Interviewer: The target is the bacterial RNA-binding protein KhpA: MRDLIEAIVKALVDRPEEVQIKEVIGDHAHVLELRVAKEDLGKVIGKGGAHASAIRTIMAAASGKEKKRYILEIIEF

The starting antibody Fv, numbered sequentially along each chain, is: VH: QVQLVQSGAEVKKPGASVKVSCKASGYSFTYLRSHWVRQAPGQGLEWMGYIYPFTGYTKYNEKFKGKATMTSDTSASTAYMELSSLRSDDTAVYYCARRGQDDEFSFSYWGQGTTVTVSS VL: DIVMTQSPSTLSASVGDRVTITCKASQSIQFLLAWYQQKPGKAPKLLISDADTLQSGVPSRFSGSGSGTEFTLTISSLQPDDFATYFCQQSFSGPRTFGQGTKLEIK

Folding the sequences together gives this model.
Amino acid sequence: MRDLIEAIVKALVDRPEEVQIKEVIGDHAHVLELRVAKEDLGKVIGKGGAHASAIRTIMAAASGKEKKRYILEIIEF
Amino acid sequence: QVQLVQSGAEVKKPGASVKVSCKASGYSFTYLRSHWVRQAPGQGLEWMGYIYPFTGYTKYNEKFKGKATMTSDTSASTAYMELSSLRSDDTAVYYCARRGQDDEFSFSYWGQGTTVTVSS
Amino acid sequence: DIVMTQSPSTLSASVGDRVTITCKASQSIQFLLAWYQQKPGKAPKLLISDADTLQSGVPSRFSGSGSGTEFTLTISSLQPDDFATYFCQQSFSGPRTFGQGTKLEIK
């Protein structure tokens, strides 16, 4: 999951080298904490949240195969 | 279905403290940040900070560091904000707020507000 | 901190009028701007996110535009329910900051 989301986000941003994903494991979910360059925030979110929503939809579909819940958190500045 | 229900109005003396609660329902409280926003009488809105219940991480607007302390109780799905050393200029309505599903940083959900009045 | 400046501070208008409220940011916030409506004694209600994305249940007479540093909220045909205070909010950088509000009053 982490590698999948990292690849998608790196394709969306201008500074892929600044993309960081930290996985935090909880009792009921794995949280992926995404950090990007400040200037890339809009590219990850997309207008109307279109990109973030699409990423979360893919995560929900893929997580069903692993029987794990994954949550994306986009870290604000 | 998402609801944020805050504790009732408070009247306090200068120097006292107050703890405001925000009980969440209709979503997974642990994995979403609880934000606090204040509105002084006749004034605009000021973002105070948030708590992330999953990690206990807090982020404060610098203006409110040392004034506000944000905590949470995940078993009760409740966020708390304590204001210390109250002064008359802390008189305000305090809101808790949460982001929307598709609105990453906008506040789609708000509590009803808690009025804190500080008077001598 | 990013300063959000709204204009006008107060706007008097009649039912059926087209009104425009502006919000200027002290630096670029890309499209990460929200508009809220607030009525007396009530919490703010999100109208528009990401500069121009209308929230579910918000009437289509509301629209937003802008990017970078200048943003507008437009009500195309003012209705009695629209008399309220309006706030913009940036969420791009630092503490989230709000404009000081625009009070929309019946003329």

Where do they meet?

Designer: The heavy-chain loops cover the target's strands around Val31, Ile71 and Glu73, reaching Arg56 and Glu76. The light-chain loops follow the target from Lys38 through Gly49, a helical stretch running into a loop. All structures and shifts in binding here are computed, and none has been checked by measurement.

Interviewer: What does light-chain p.Phe92Asn do in CDR-L3?

Designer: Computed binding goes down. Phenylalanine rests against target Lys38, which asparagine only grazes, and light-chain Ser93 loses its hydrogen bond to that lysine. The ring probably supplies a useful nonpolar surface for the lysine's long side chain.

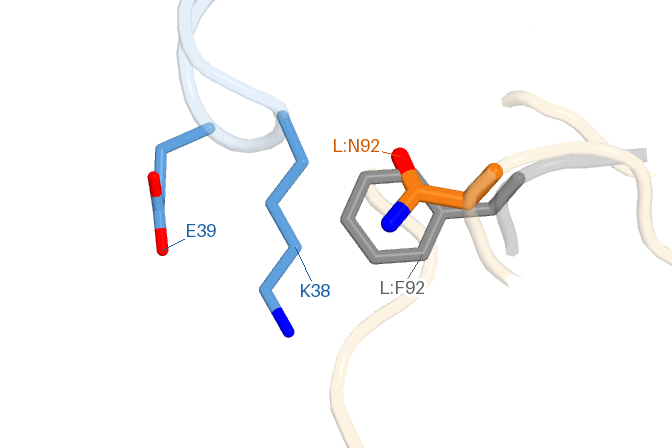
Light-chain p.Phe92Asn near target Lys38 and Glu39, with the old side chain gray, the new one orange and target residues blue. Throughout, dashed lines are the polar contacts of just the one model drawn; the text goes by what most predictions agree on, which may be fewer bonds.

Interviewer: And heavy-chain p.Tyr52Phe, in CDR-H2?

Designer: The predicted effect is neutral, so tyrosine stays. Either ring lies against target Glu73, and phenylalanine also reaches target Val31. The hydroxyl appears dispensable.

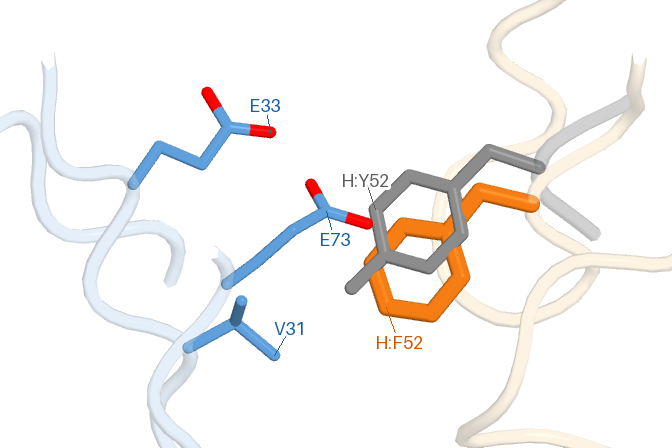
Heavy-chain p.Tyr52Phe with target Val31, Glu33 and Glu73.

Interviewer: How does light-chain p.Phe92Glu fare?

Designer: Computed binding drops sharply. An acid might seem a natural partner for target Lys38, but this variant yields no reliable bound structure to inspect. Both replacements tried here suggest that the ring's packing matters.

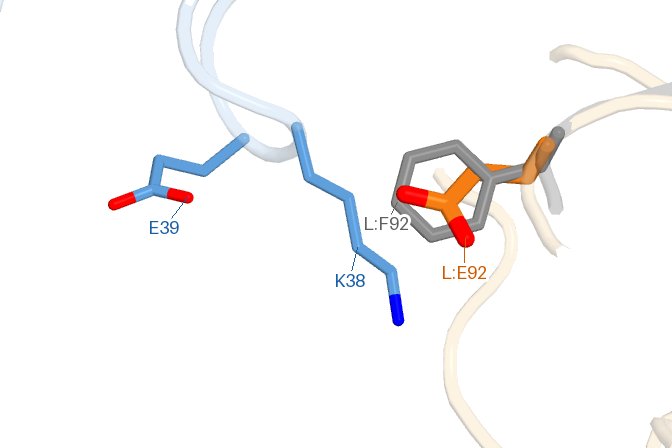
Light-chain p.Phe92Glu with target Lys38 and Glu39.

Interviewer: What about light-chain p.Thr53Asp, in CDR-L2?

Designer: The predicted effect is negative. Threonine touches target Gly48 and hydrogen-bonds to its backbone, while aspartate keeps only the touch. A carboxylate cannot donate a hydrogen bond as a hydroxyl can, which may explain the loss.

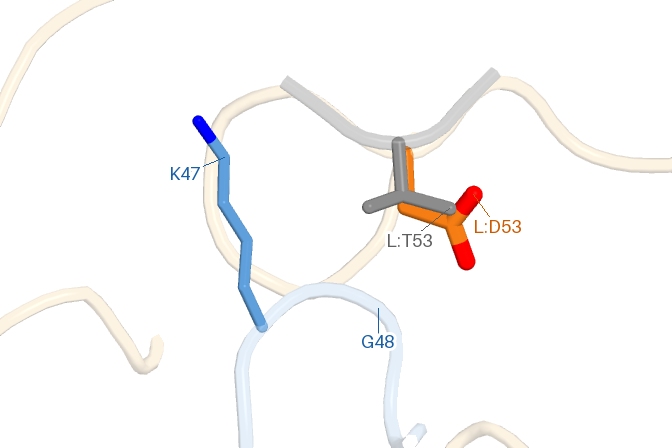
Light-chain p.Thr53Asp with target Lys47 and Gly48.

Interviewer: What happens with heavy-chain p.Tyr31Ser, in CDR-H1?

Designer: It lowers computed binding. Tyrosine covers a nonpolar patch of target Ala29, Val31 and Ile71, whereas serine merely brushes target Arg69 and Ile71. Nearby heavy-chain residues gain contacts, apparently too little to replace the ring.

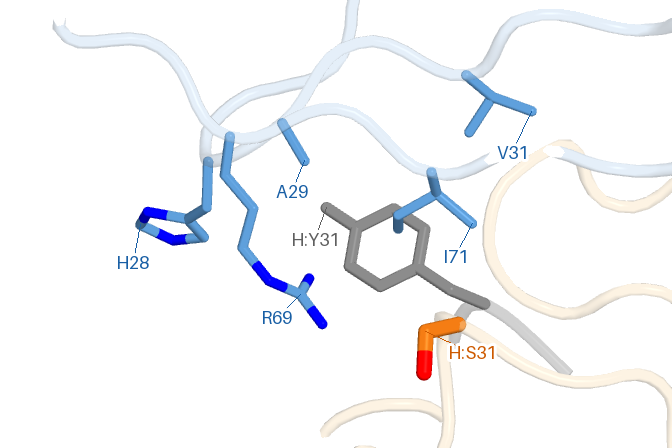
Heavy-chain p.Tyr31Ser with target Ala29, Val31, Arg69 and Ile71.

Interviewer: And light-chain p.Phe31Tyr, in CDR-L1?

Designer: Computed binding goes down. Both rings lie across target Gly42, Gly46 and Lys47, and tyrosine adds hydrogen bonds to the backbone of those glycines. The contacts do not explain the decline.

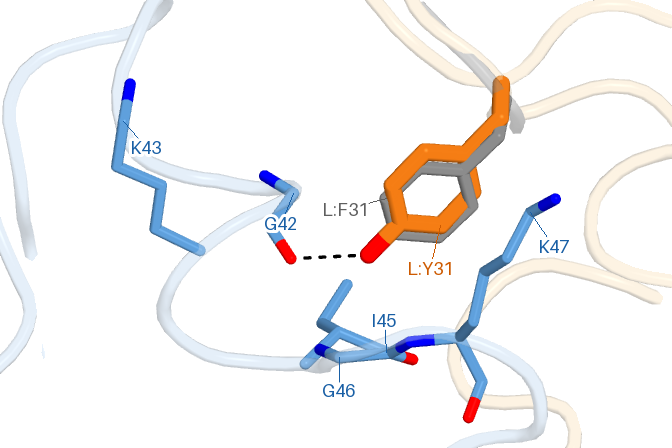
Light-chain p.Phe31Tyr with target Gly42, Gly46 and Lys47.

Interviewer: What does light-chain p.Thr53Ser give?

Designer: Computed binding holds level, and threonine stays. Serine gives up the packing against target Gly48 but preserves the backbone hydrogen bond. Alongside the aspartate variant, this suggests that a neutral hydroxyl matters more than threonine's methyl group.

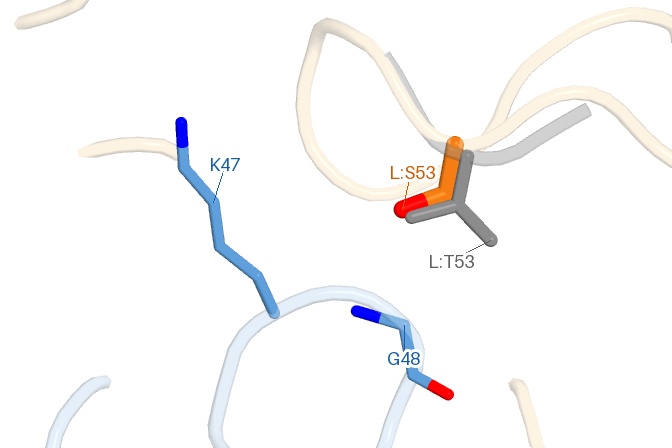
Light-chain p.Thr53Ser with target Lys47 and Gly48.

Interviewer: How about light-chain p.Leu32Tyr, in CDR-L1?

Designer: The predicted effect is strongly negative. Leucine sits against target Leu41, a match of nonpolar side chains. Tyrosine may be too bulky, but the variant's modelled placement is too uncertain to show that.

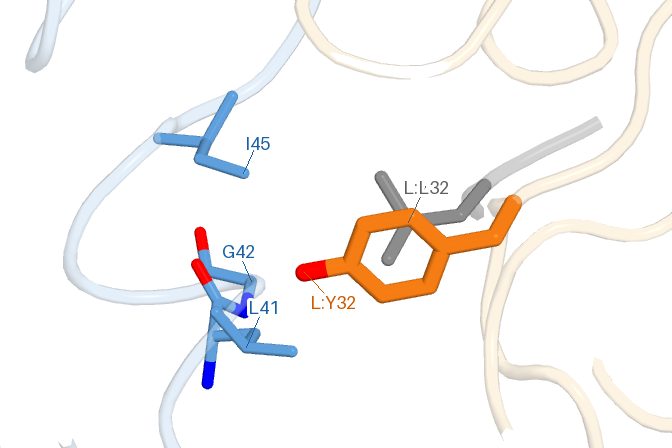
Light-chain p.Leu32Tyr with target Leu41, Gly42 and Ile45.

Interviewer: And heavy-chain p.Ser28Asp, in CDR-H1?

Designer: Computed binding goes up, and this variant replaces the start as the running best. Serine has no lasting contact with the target, while aspartate forms a salt bridge with target Arg69. The gain likely comes from adding a charge pair without sacrificing anything.

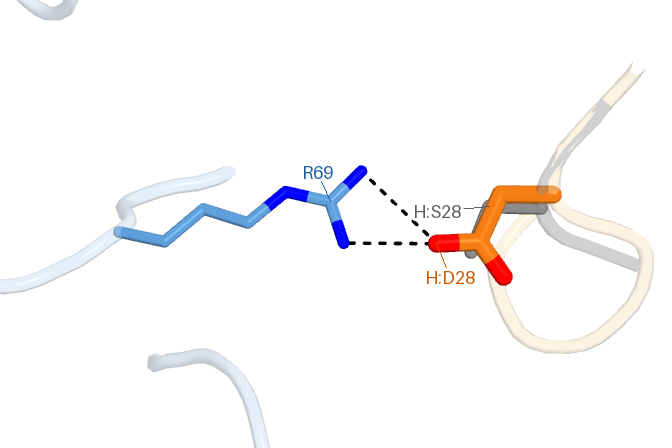
Heavy-chain p.Ser28Asp with target Arg69.

Interviewer: On that background, what does heavy-chain p.Glu104Tyr do in CDR-H3?

Designer: Its predicted effect is negative. Glutamate lies against target Ile45 and Ile74 and forms a salt bridge with Arg56. Tyrosine touches target Ala52 and Ile74 and hydrogen-bonds to Arg56 and the Leu72 backbone. Heavy-chain Asp102 takes over the salt bridge, but CDR-H2 loses contacts with target Glu73 and Glu76, so the ring may unsettle the wider fit.

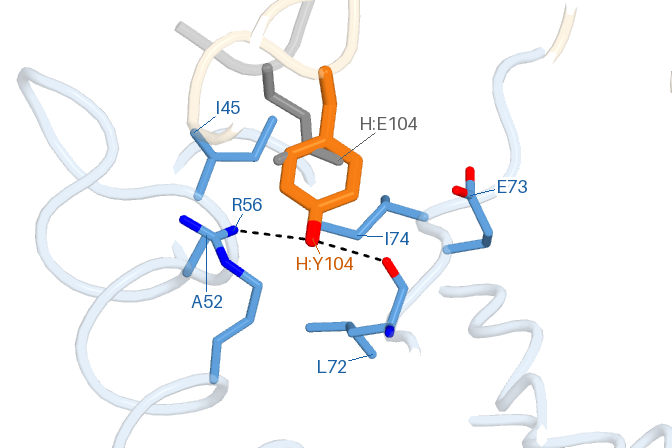
Heavy-chain p.Glu104Tyr with target Ile45, Ala52, Arg56, Leu72 and Ile74.

Interviewer: What about heavy-chain p.Tyr50Arg, in CDR-H2?

Designer: Computed binding is about the same, so the running best stands. Tyrosine's packing and hydrogen bond with target Glu76 give way to a salt bridge, seemingly an even trade.

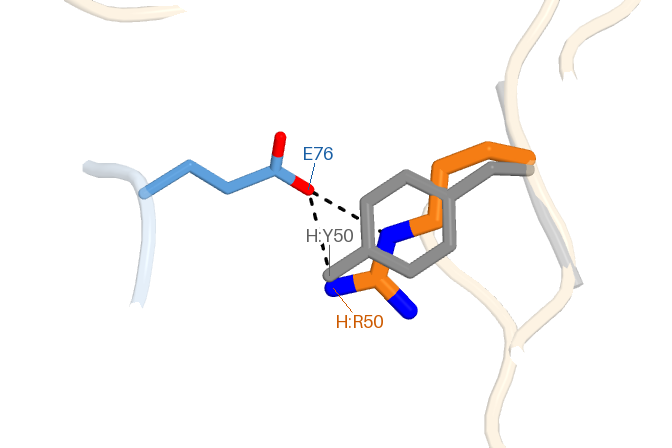
Heavy-chain p.Tyr50Arg with target Glu76.

Interviewer: And heavy-chain p.Asp102Arg, in CDR-H3?

Designer: The predicted effect is positive, and the substitution joins heavy-chain Asp28 in the running best. Aspartate only skims target Gly48, Gly49 and Ser53. Arginine hydrogen-bonds to target Ser53 and the Gly48 backbone, so its reach and donor groups probably account for the gain.

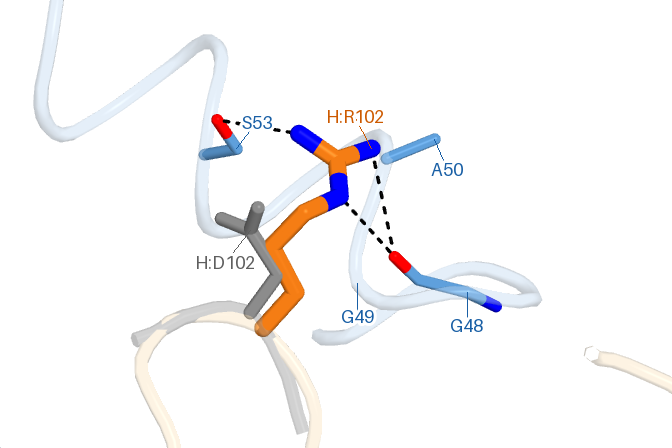
Heavy-chain p.Asp102Arg with target Gly48, Gly49 and Ser53.

Interviewer: How does heavy-chain p.Phe105Leu fare in the same loop?

Designer: Computed binding rises, and leucine is carried forward too. It keeps phenylalanine's contacts with target Leu41, Ile45 and Glu76, though not Ile74. Elsewhere some hydrogen bonds disappear, while heavy-chain Arg33 settles against target Glu76 and light-chain Asp50 against target Lys47. The smaller side chain may let its neighbours fit more closely.

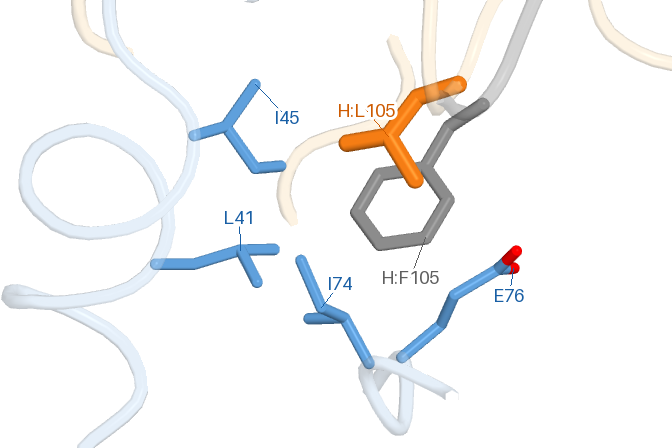
Heavy-chain p.Phe105Leu with target Leu41, Ile45, Ile74 and Glu76.

Interviewer: What follows from light-chain p.Gln30Asp, in CDR-L1?

Designer: The predicted effect is neutral, and glutamine stays. Its hydrogen bond to the backbone of target Glu39 is lost, and the shorter aspartate hardly reaches target Gly42. Light-chain Leu32 regains contact with target Leu41, which may compensate.

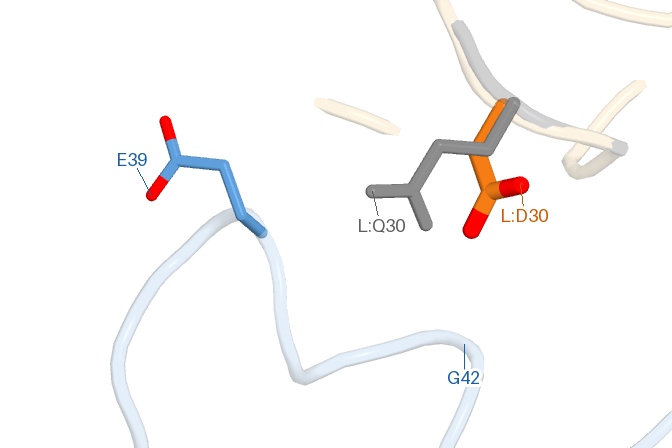
Light-chain p.Gln30Asp with target Glu39 and Gly42.

Interviewer: And heavy-chain p.Arg99Glu, in CDR-H3?

Designer: Computed binding falls steeply. Arginine sits near the like charge of target Arg56, but glutamate meets a like charge too, target Glu76. Heavy-chain Arg33 and Glu104 lose packing, and light-chain Gly94 loses its backbone hydrogen bond with target Phe77. The new repulsion appears much more disruptive than the old.

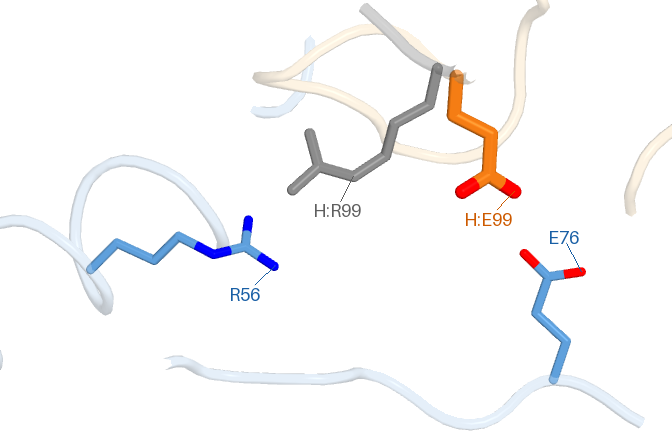
Heavy-chain p.Arg99Glu with target Arg56 and Glu76.

Interviewer: What does light-chain p.Ser91Asp do in CDR-L3?

Designer: It has a large negative predicted effect. Either residue makes only glancing contact with target Leu41, so the cause may be indirect, perhaps a poorly accommodated charge disturbing CDR-H3. There, heavy-chain Arg102 loses its bond to target Ser53 and heavy-chain Glu104 its contact with target Ile45, although heavy-chain Asp103 gains a salt bridge to target Arg56.

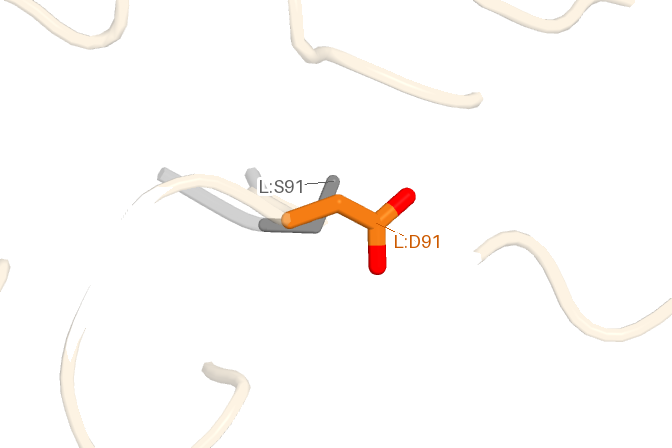
Light-chain p.Ser91Asp in close-up.

Interviewer: And light-chain p.Ser93Asp, in the same loop?

Designer: Computed binding is essentially unchanged, so serine stays. Both residues touch target Lys38, and turning the hydrogen bond into a salt bridge brings no evident benefit, perhaps because a charge is costlier to take out of water.

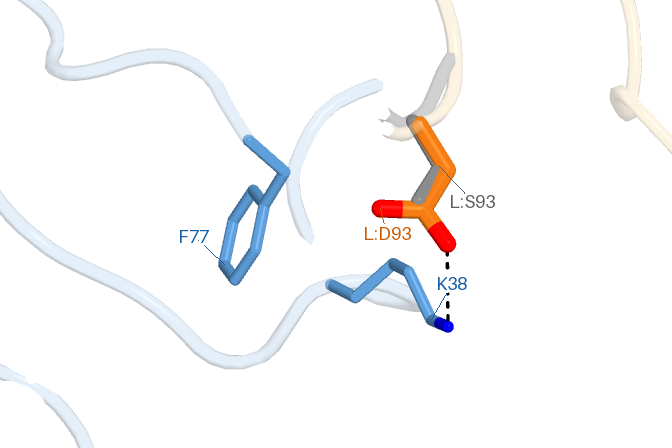
Light-chain p.Ser93Asp with target Lys38 and Phe77.

Interviewer: Which design is best overall?

Designer: The one combining heavy-chain p.Ser28Asp, p.Asp102Arg and p.Phe105Leu. Its computed binding is far above the start's, and its interface is modelled with confidence.

Its sequence is: VH: QVQLVQSGAEVKKPGASVKVSCKASGYDFTYLRSHWVRQAPGQGLEWMGYIYPFTGYTKYNEKFKGKATMTSDTSASTAYMELSSLRSDDTAVYYCARRGQRDELSFSYWGQGTTVTVSS VL: DIVMTQSPSTLSASVGDRVTITCKASQSIQFLLAWYQQKPGKAPKLLISDADTLQSGVPSRFSGSGSGTEFTLTISSLQPDDFATYFCQQSFSGPRTFGQGTKLEIK

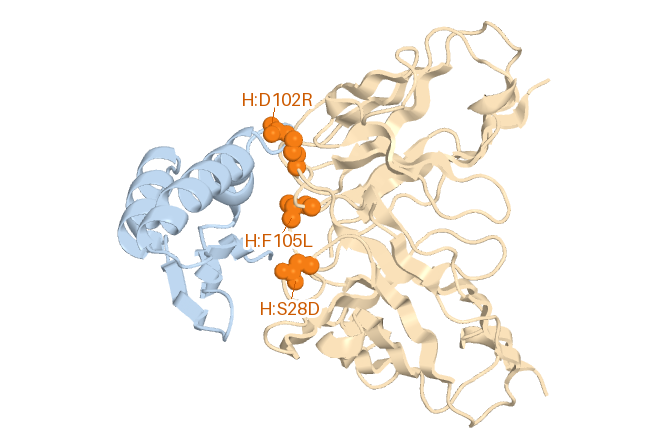
The whole final complex, with the target pale blue, the binder pale orange and side chains that differ from the start as orange spheres.

Interviewer: So what does this target want from a binder?

Designer: The predictions favor rings at heavy-chain 31, over target Ala29, Val31 and Ile71, and at light-chain 92, against target Lys38. They prefer phenylalanine to tyrosine at light-chain 31. Near target Leu41, leucine does better than the aromatic alternatives tried at heavy-chain 105 and light-chain 32.

Among polar positions, they favor acids at heavy-chain 28 and 104, paired with target Arg69 and Arg56, and a long hydrogen-bond donor at heavy-chain 102, reaching target Gly48 and Ser53. Light-chain 53 suits a small hydroxyl side chain, although its hydrogen bond is absent from the final model.

They argue against acids at heavy-chain 99 and light-chain 53, 91 and 92. A new hydrogen bond or salt bridge does not by itself raise computed binding; here it helps where the old side chain was contributing little contact.